# Changing a nanobody against a TNT 1-94 Pol polyprotein

The target was a Cannabaceae sequence, possibly a single domain, from the retrovirus-related Pol polyprotein of transposon TNT 1-94.

Target: MTSTRFEADKFNGTNDFGLWRIKMKAFLIHQGIPKAIDREELAALREDKKKIKEVQNKAHSAILLSLGDEVLREVSSEDTAVRLWEKLASIYLKKSLVNTEEETVYNENR

Starting nanobody: QVQLQESGGGLVQAGGSLRLSCAASGTISNFAAIGWYRQAPGKERELVAGIIDSGFTYYADSVKSRFTISRDNAKNTVYLQMNSLKPEDTAVYYCAAVRPSDLFNRYWGQGTQVTVSS

Numbering runs sequentially along each chain, without an antibody scheme. Every structure and effect here was computed, and none was confirmed by experiment.

The site centered on the target helix spanning Ala89 to Val98. Target Leu93 met binder Ala32, Ile52 and Leu103, while target Leu97 met binder Ala33 and Leu47 and made backbone hydrogen bonds with binder Tyr37 and Arg106. A second target helix supplied Phe17, Gly18 and Arg21, and an acidic loop lay nearby. Each step changed the best design so far, called the parent.

## Y58F/N105S

Y58F/N105S was a predicted gain for binding. In CDR2, Phe58 lay against target Lys94 as tyrosine had, but without the hydroxyl. In CDR3, Ser105 grazed target Glu103, whereas asparagine had made no lasting contact. These small differences did not reveal which change helped. Both were carried forward.

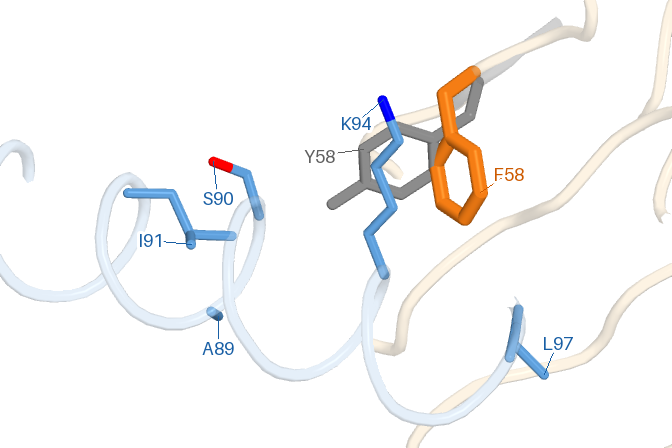
Y58F near target Lys94 and Leu97, with the old side chain gray, the new one orange and target residues blue. The close-ups each come from a single predicted structure, whose polar contacts are dashed; the text goes by what most predictions agree on, which may be fewer bonds.

## S105H

Calculations indicated that S105H favored complex formation. Histidine, like serine, only brushed target Glu103. Its polar ring may suit the acidic loop, although no new contact explained the gain. The design with Phe58 and His105 became the parent.

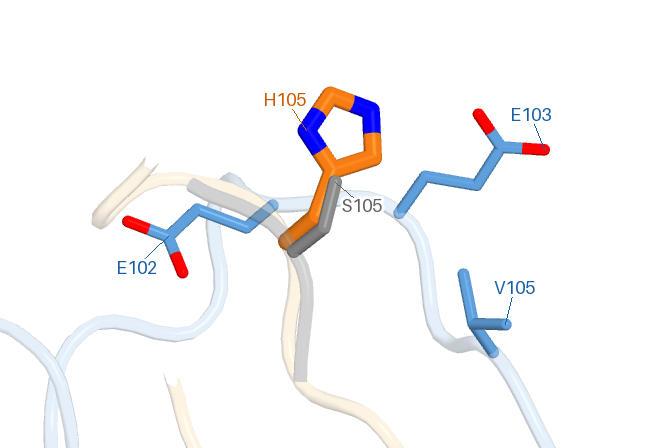
S105H beside target Glu102, Glu103 and Val105.

## R106S/Y107N

For R106S/Y107N, predicted binding was far weaker than the parent's. No reliable arrangement of the complex emerged. In the parent, CDR3 Arg106 lay along target Leu97, hydrogen-bonded to the backbones of Leu97 and Asn99, and formed a salt bridge with Glu102. Binder Tyr107 had no persistent contact. Serine lacks arginine's reach and charge, a plausible but unisolated cause. The parent was kept.

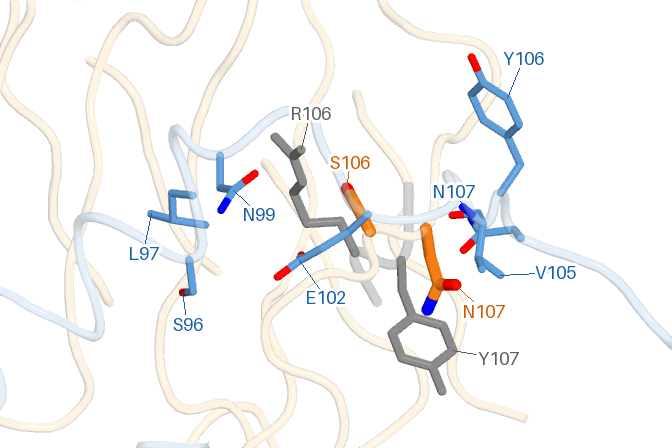
R106S/Y107N laid onto the parent's pose, near target Leu97, Asn99 and Glu102.

## A33V/S101V

With A33V/S101V, the modelled complex weakened. In CDR1, Val33 reached target Leu93 as well as Leu97. In CDR3, Val101 settled against target Ile22, where serine had skimmed Leu19 and Ile22. Binder Tyr37 also gained packing with target Leu97. More hydrophobic contact thus brought no benefit, perhaps because a branched side chain fitted poorly. Neither change was retained.

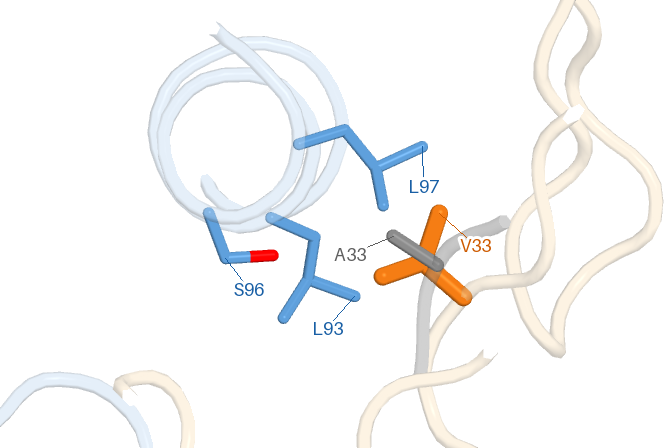
A33V beside target Leu93, Ser96 and Leu97.

## G50Q/H105S

G50Q/H105S was a large predicted loss for binding. The complex could not be placed with confidence. Ser105 had been accommodated earlier, which pointed to Gln50 in CDR2. Glycine there had just touched target Leu97, so a long polar side chain probably lacked room. The parent stood.

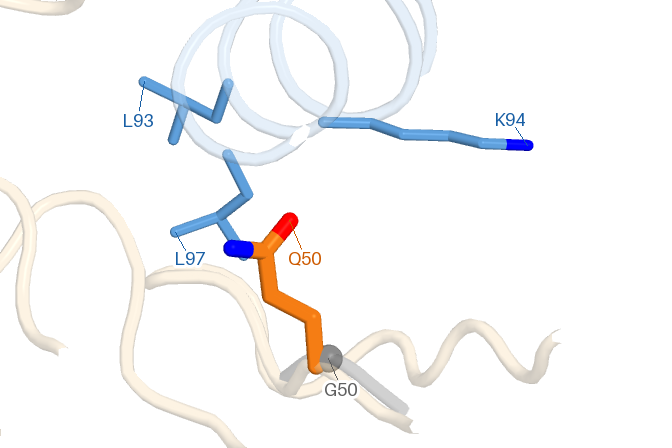
G50Q laid onto the parent's pose, near target Leu93, Lys94 and Leu97.

## F58I/F104K

Calculations indicated that F58I/F104K strongly disfavored the complex. The parent's Phe58 by now contacted both target Lys94 and Leu97, but isoleucine kept only Lys94. In CDR3, Phe104 had skirted target Asp16, Glu102 and Glu103, while lysine merely grazed Glu102, forming no salt bridge. Either lost ring could have mattered, and the pair was discarded.

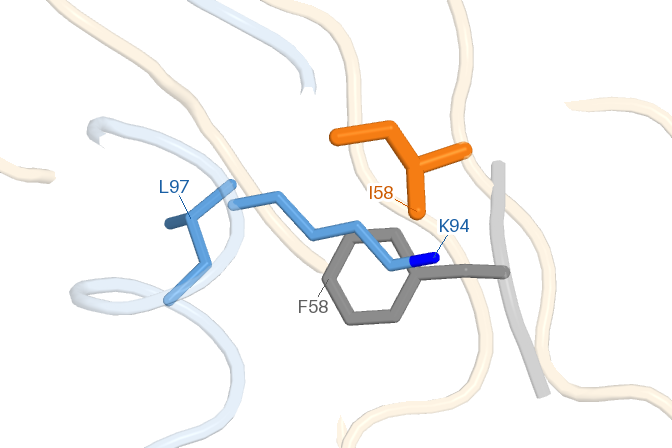
F58I beside target Lys94 and Leu97.

## I52E

For I52E, predicted binding fell far below the parent's. No dependable pose remained. Ile52 in CDR2 had nestled against target Ala89, Ser90 and Leu93. A carboxylate would probably shed water on this largely nonpolar patch without finding a compensating charge. Isoleucine stayed.

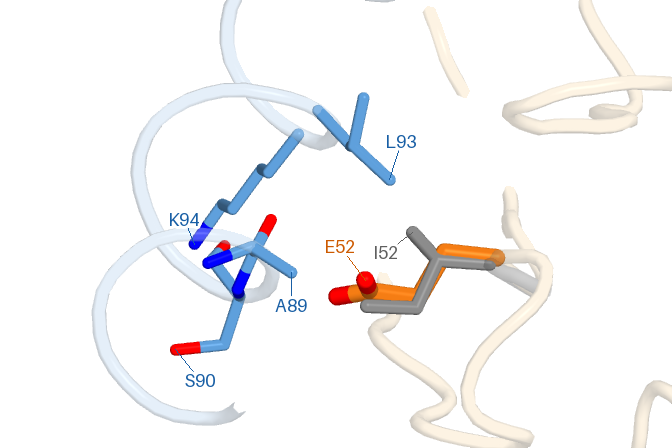
I52E laid onto the parent's pose, near target Ala89, Ser90 and Leu93.

## F104N/R106S

With F104N/R106S, the modelled complex weakened. Asn104 lost phenylalanine's light contacts with the target's acidic residues, and Ser106 lacked arginine's hydrogen bonds and salt bridge. The binder shifted, bringing its Ser106 and Trp108 against target Thr100, apparently a poor exchange. The parent was kept.

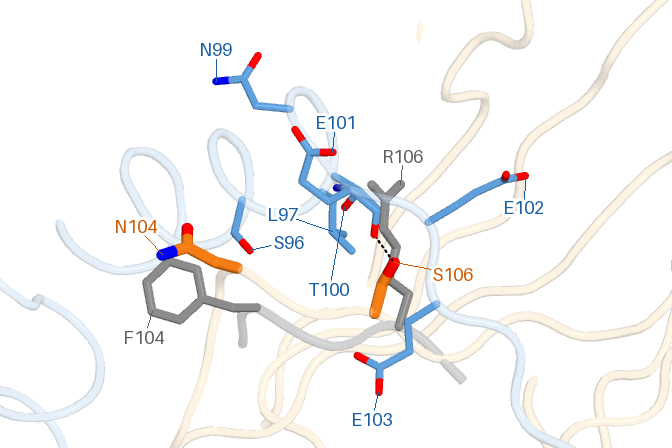
F104N/R106S near target Leu97, Asn99, Thr100 and Glu102.

## D53V

D53V was a predicted loss for binding. Asp53 in CDR2 had formed a salt bridge with target Arg21, whereas valine only brushed Arg21 and Leu93. The pose moved, and binder Arg106 traded its backbone hydrogen bond to target Asn99 for another with that residue. The charge pair probably helped to position the binder, and aspartate stayed.

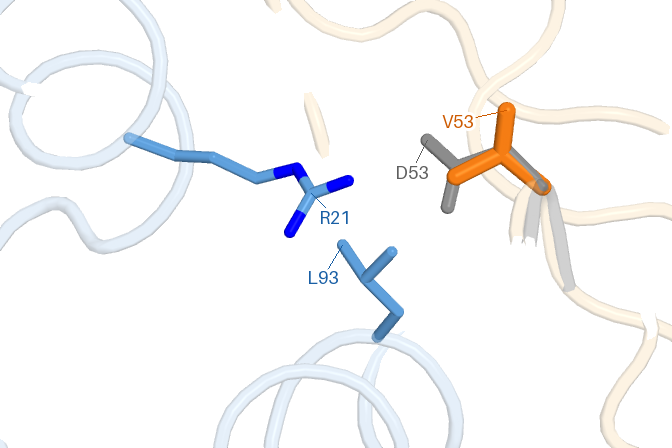
D53V near target Arg21 and Leu93, with the old binder laid onto the new pose.

## F104Y

Calculations indicated that F104Y was about neutral toward complex formation. Tyrosine rested against target Glu101 instead of skirting Asp16, Glu102 and Glu103. This edge of the interface seemed to have room for a hydroxyl without rewarding it. Phenylalanine was retained.

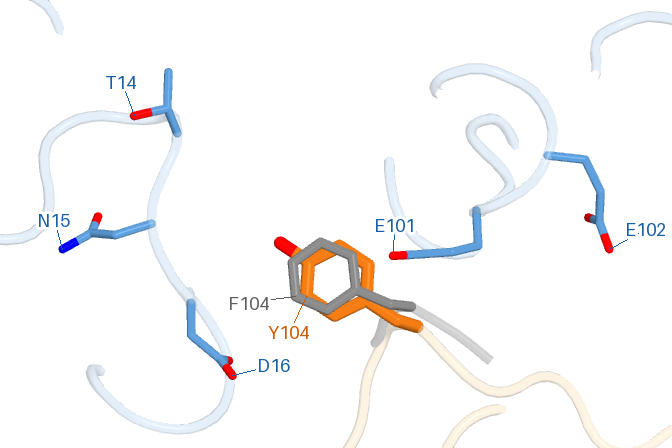
F104Y near target Asp16, Glu101 and Glu102.

## I52W

For I52W, predicted binding was much weaker than the parent's. As with glutamate, no credible pose was found. Tryptophan is hydrophobic, but was probably too bulky for isoleucine's place against target Ala89, Ser90 and Leu93. The position appeared to constrain size as well as polarity, and Ile52 stayed.

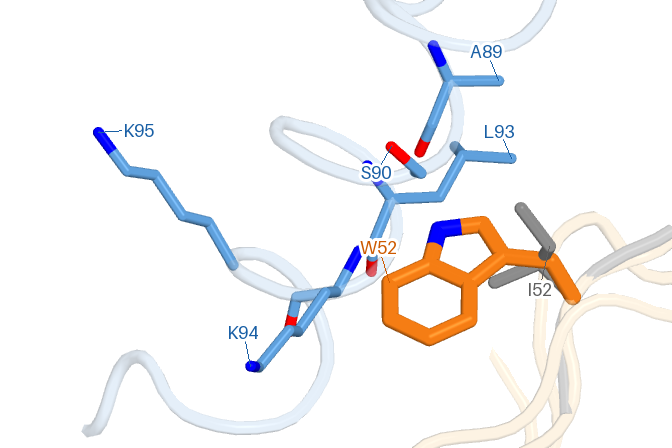
I52W laid onto the parent's pose, near target Ala89, Ser90 and Leu93.

## Y107W

With Y107W, the modelled complex held about as before. Neither ring at this CDR3 position touched the target consistently. Binder Arg106 lost its hydrogen bond to the backbone of target Asn99, suggesting that this bond alone was dispensable. The change was not adopted.

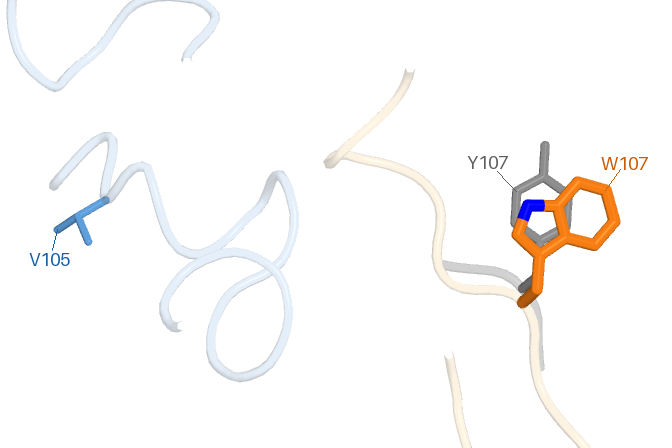
Y107W near target Val105.

## G50D/F104L

G50D/F104L was a predicted loss for binding. The nanobody docked differently: Asp50 formed a salt bridge with target Lys10, and Leu104 met target Leu72 and Arg73. These contacts lay outside the original site. Aspartate may not have fitted in glycine's place beside target Leu97, although the pair did not isolate that effect. The parent stood.

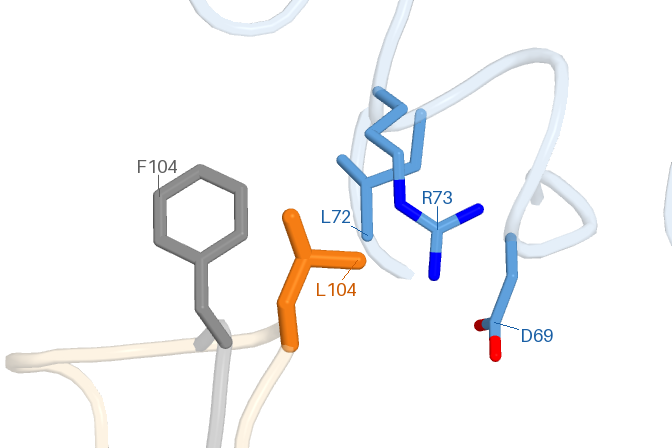
F104L near target Asp69, Leu72 and Arg73, with the old binder laid onto the new pose.

## F104L/R106S

Calculations indicated that F104L/R106S strongly disfavored the complex. Leu104 kept only a glancing contact with target Glu103. In a shifted pose, Ser106 again met target Thr100 without replacing arginine's polar bonds. Every Ser106 variant had lost ground, consistent with an anchoring role for arginine, though each carried a second change. The pair was dropped.

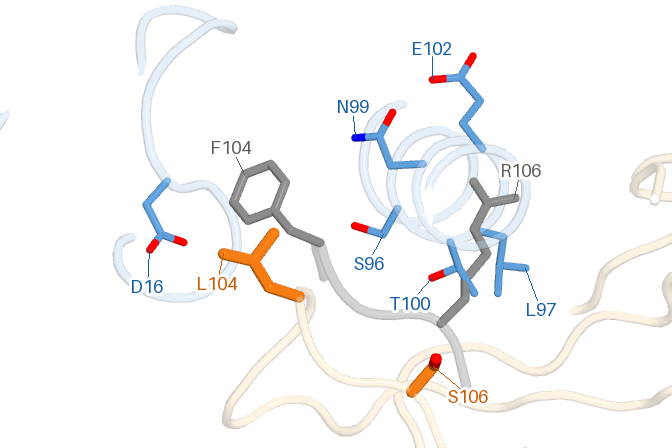
F104L/R106S near target Asp16, Leu97, Thr100 and Glu102.

## F58Y/Y107D

For F58Y/Y107D, predicted binding fell far short of the parent's. Tyr58 kept target Lys94 but lost Leu97, and Asp107, like tyrosine, made no lasting contact. The pose shifted, adding a backbone hydrogen bond from binder Leu103 to target Ser96. The restored hydroxyl or a negative charge near the acidic loop could have been responsible. Neither was kept.

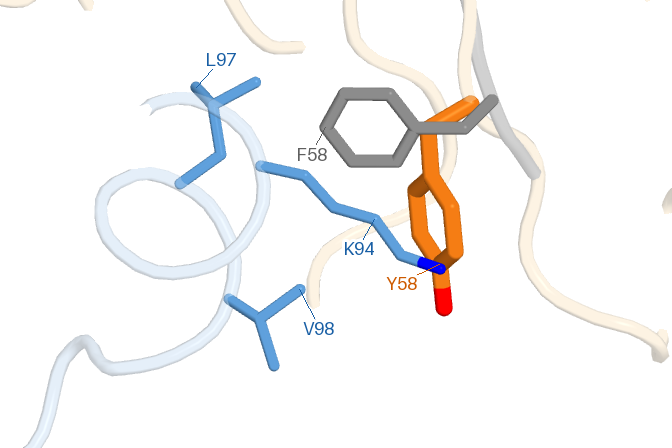
F58Y beside target Lys94, Leu97 and Val98.

## A33P

With A33P, the modelled complex weakened greatly. Proline touched target Leu93 in addition to Leu97, and binder Leu103 gained target Ser96, but binder Ala32 lost Leu93. Like valine, proline added bulk at a seemingly tight spot, and it may also have distorted CDR1. Alanine stayed.

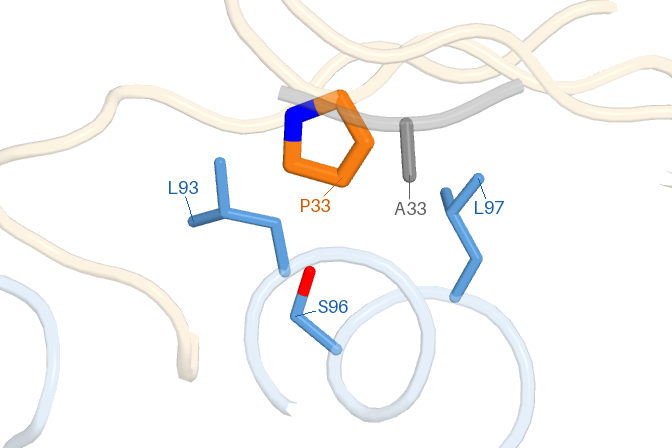
A33P beside target Leu93, Ser96 and Leu97.

## H105F

H105F was a large predicted loss for binding. No trustworthy pose emerged. Histidine had only grazed target Glu103, so its contacts did not explain so large an effect. Asparagine, serine and histidine had all allowed docking, suggesting a preference for polarity here. His105 was retained.

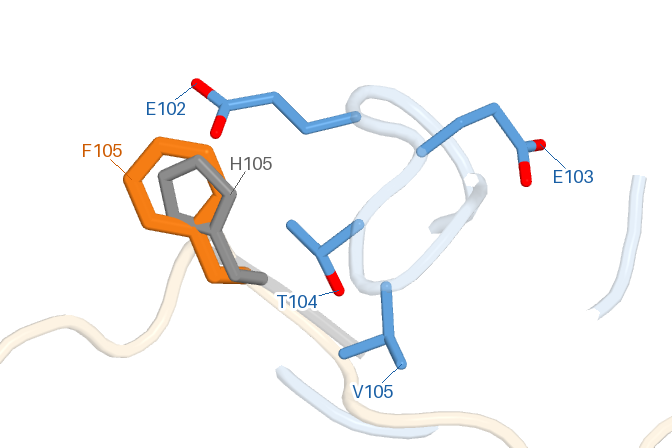
H105F laid onto the parent's pose, near target Glu102, Glu103 and Val105.

## What the target wants

The best design carried Y58F and N105H. Its predicted binding was far better than the start's, with moderate confidence in the interface.

Final nanobody: QVQLQESGGGLVQAGGSLRLSCAASGTISNFAAIGWYRQAPGKERELVAGIIDSGFTFYADSVKSRFTISRDNAKNTVYLQMNSLKPEDTAVYYCAAVRPSDLFHRYWGQGTQVTVSS

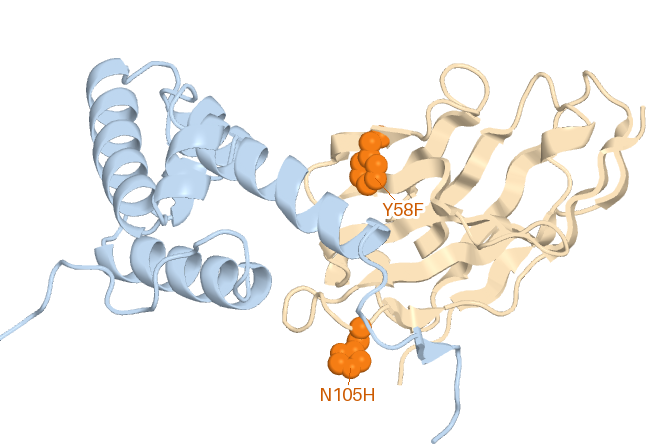
The final complex, with the target pale blue, the binder pale orange and side chains that differ from the start as orange spheres.

The predictions favored a close nonpolar fit around target Leu93 and Leu97: small Ala33 and Gly50, medium-sized Ile52, and Phe58 spanning target Lys94 and Leu97. Binder Ala32, Tyr37, Leu47, Phe56 and Leu103 completed this surface but were never varied. At its edges, the predictions favored Asp53 opposite target Arg21 and Arg106 reaching target Glu102 and the Leu97 backbone. Binder position 105 did best with histidine, while positions 104 and 107 tolerated aromatic exchanges.

They argued against added bulk at binder positions 33, 50 and 52, negative charge at 52, phenylalanine at 105, and removal of either salt bridge. Extra contacts alone did not ensure better predicted binding.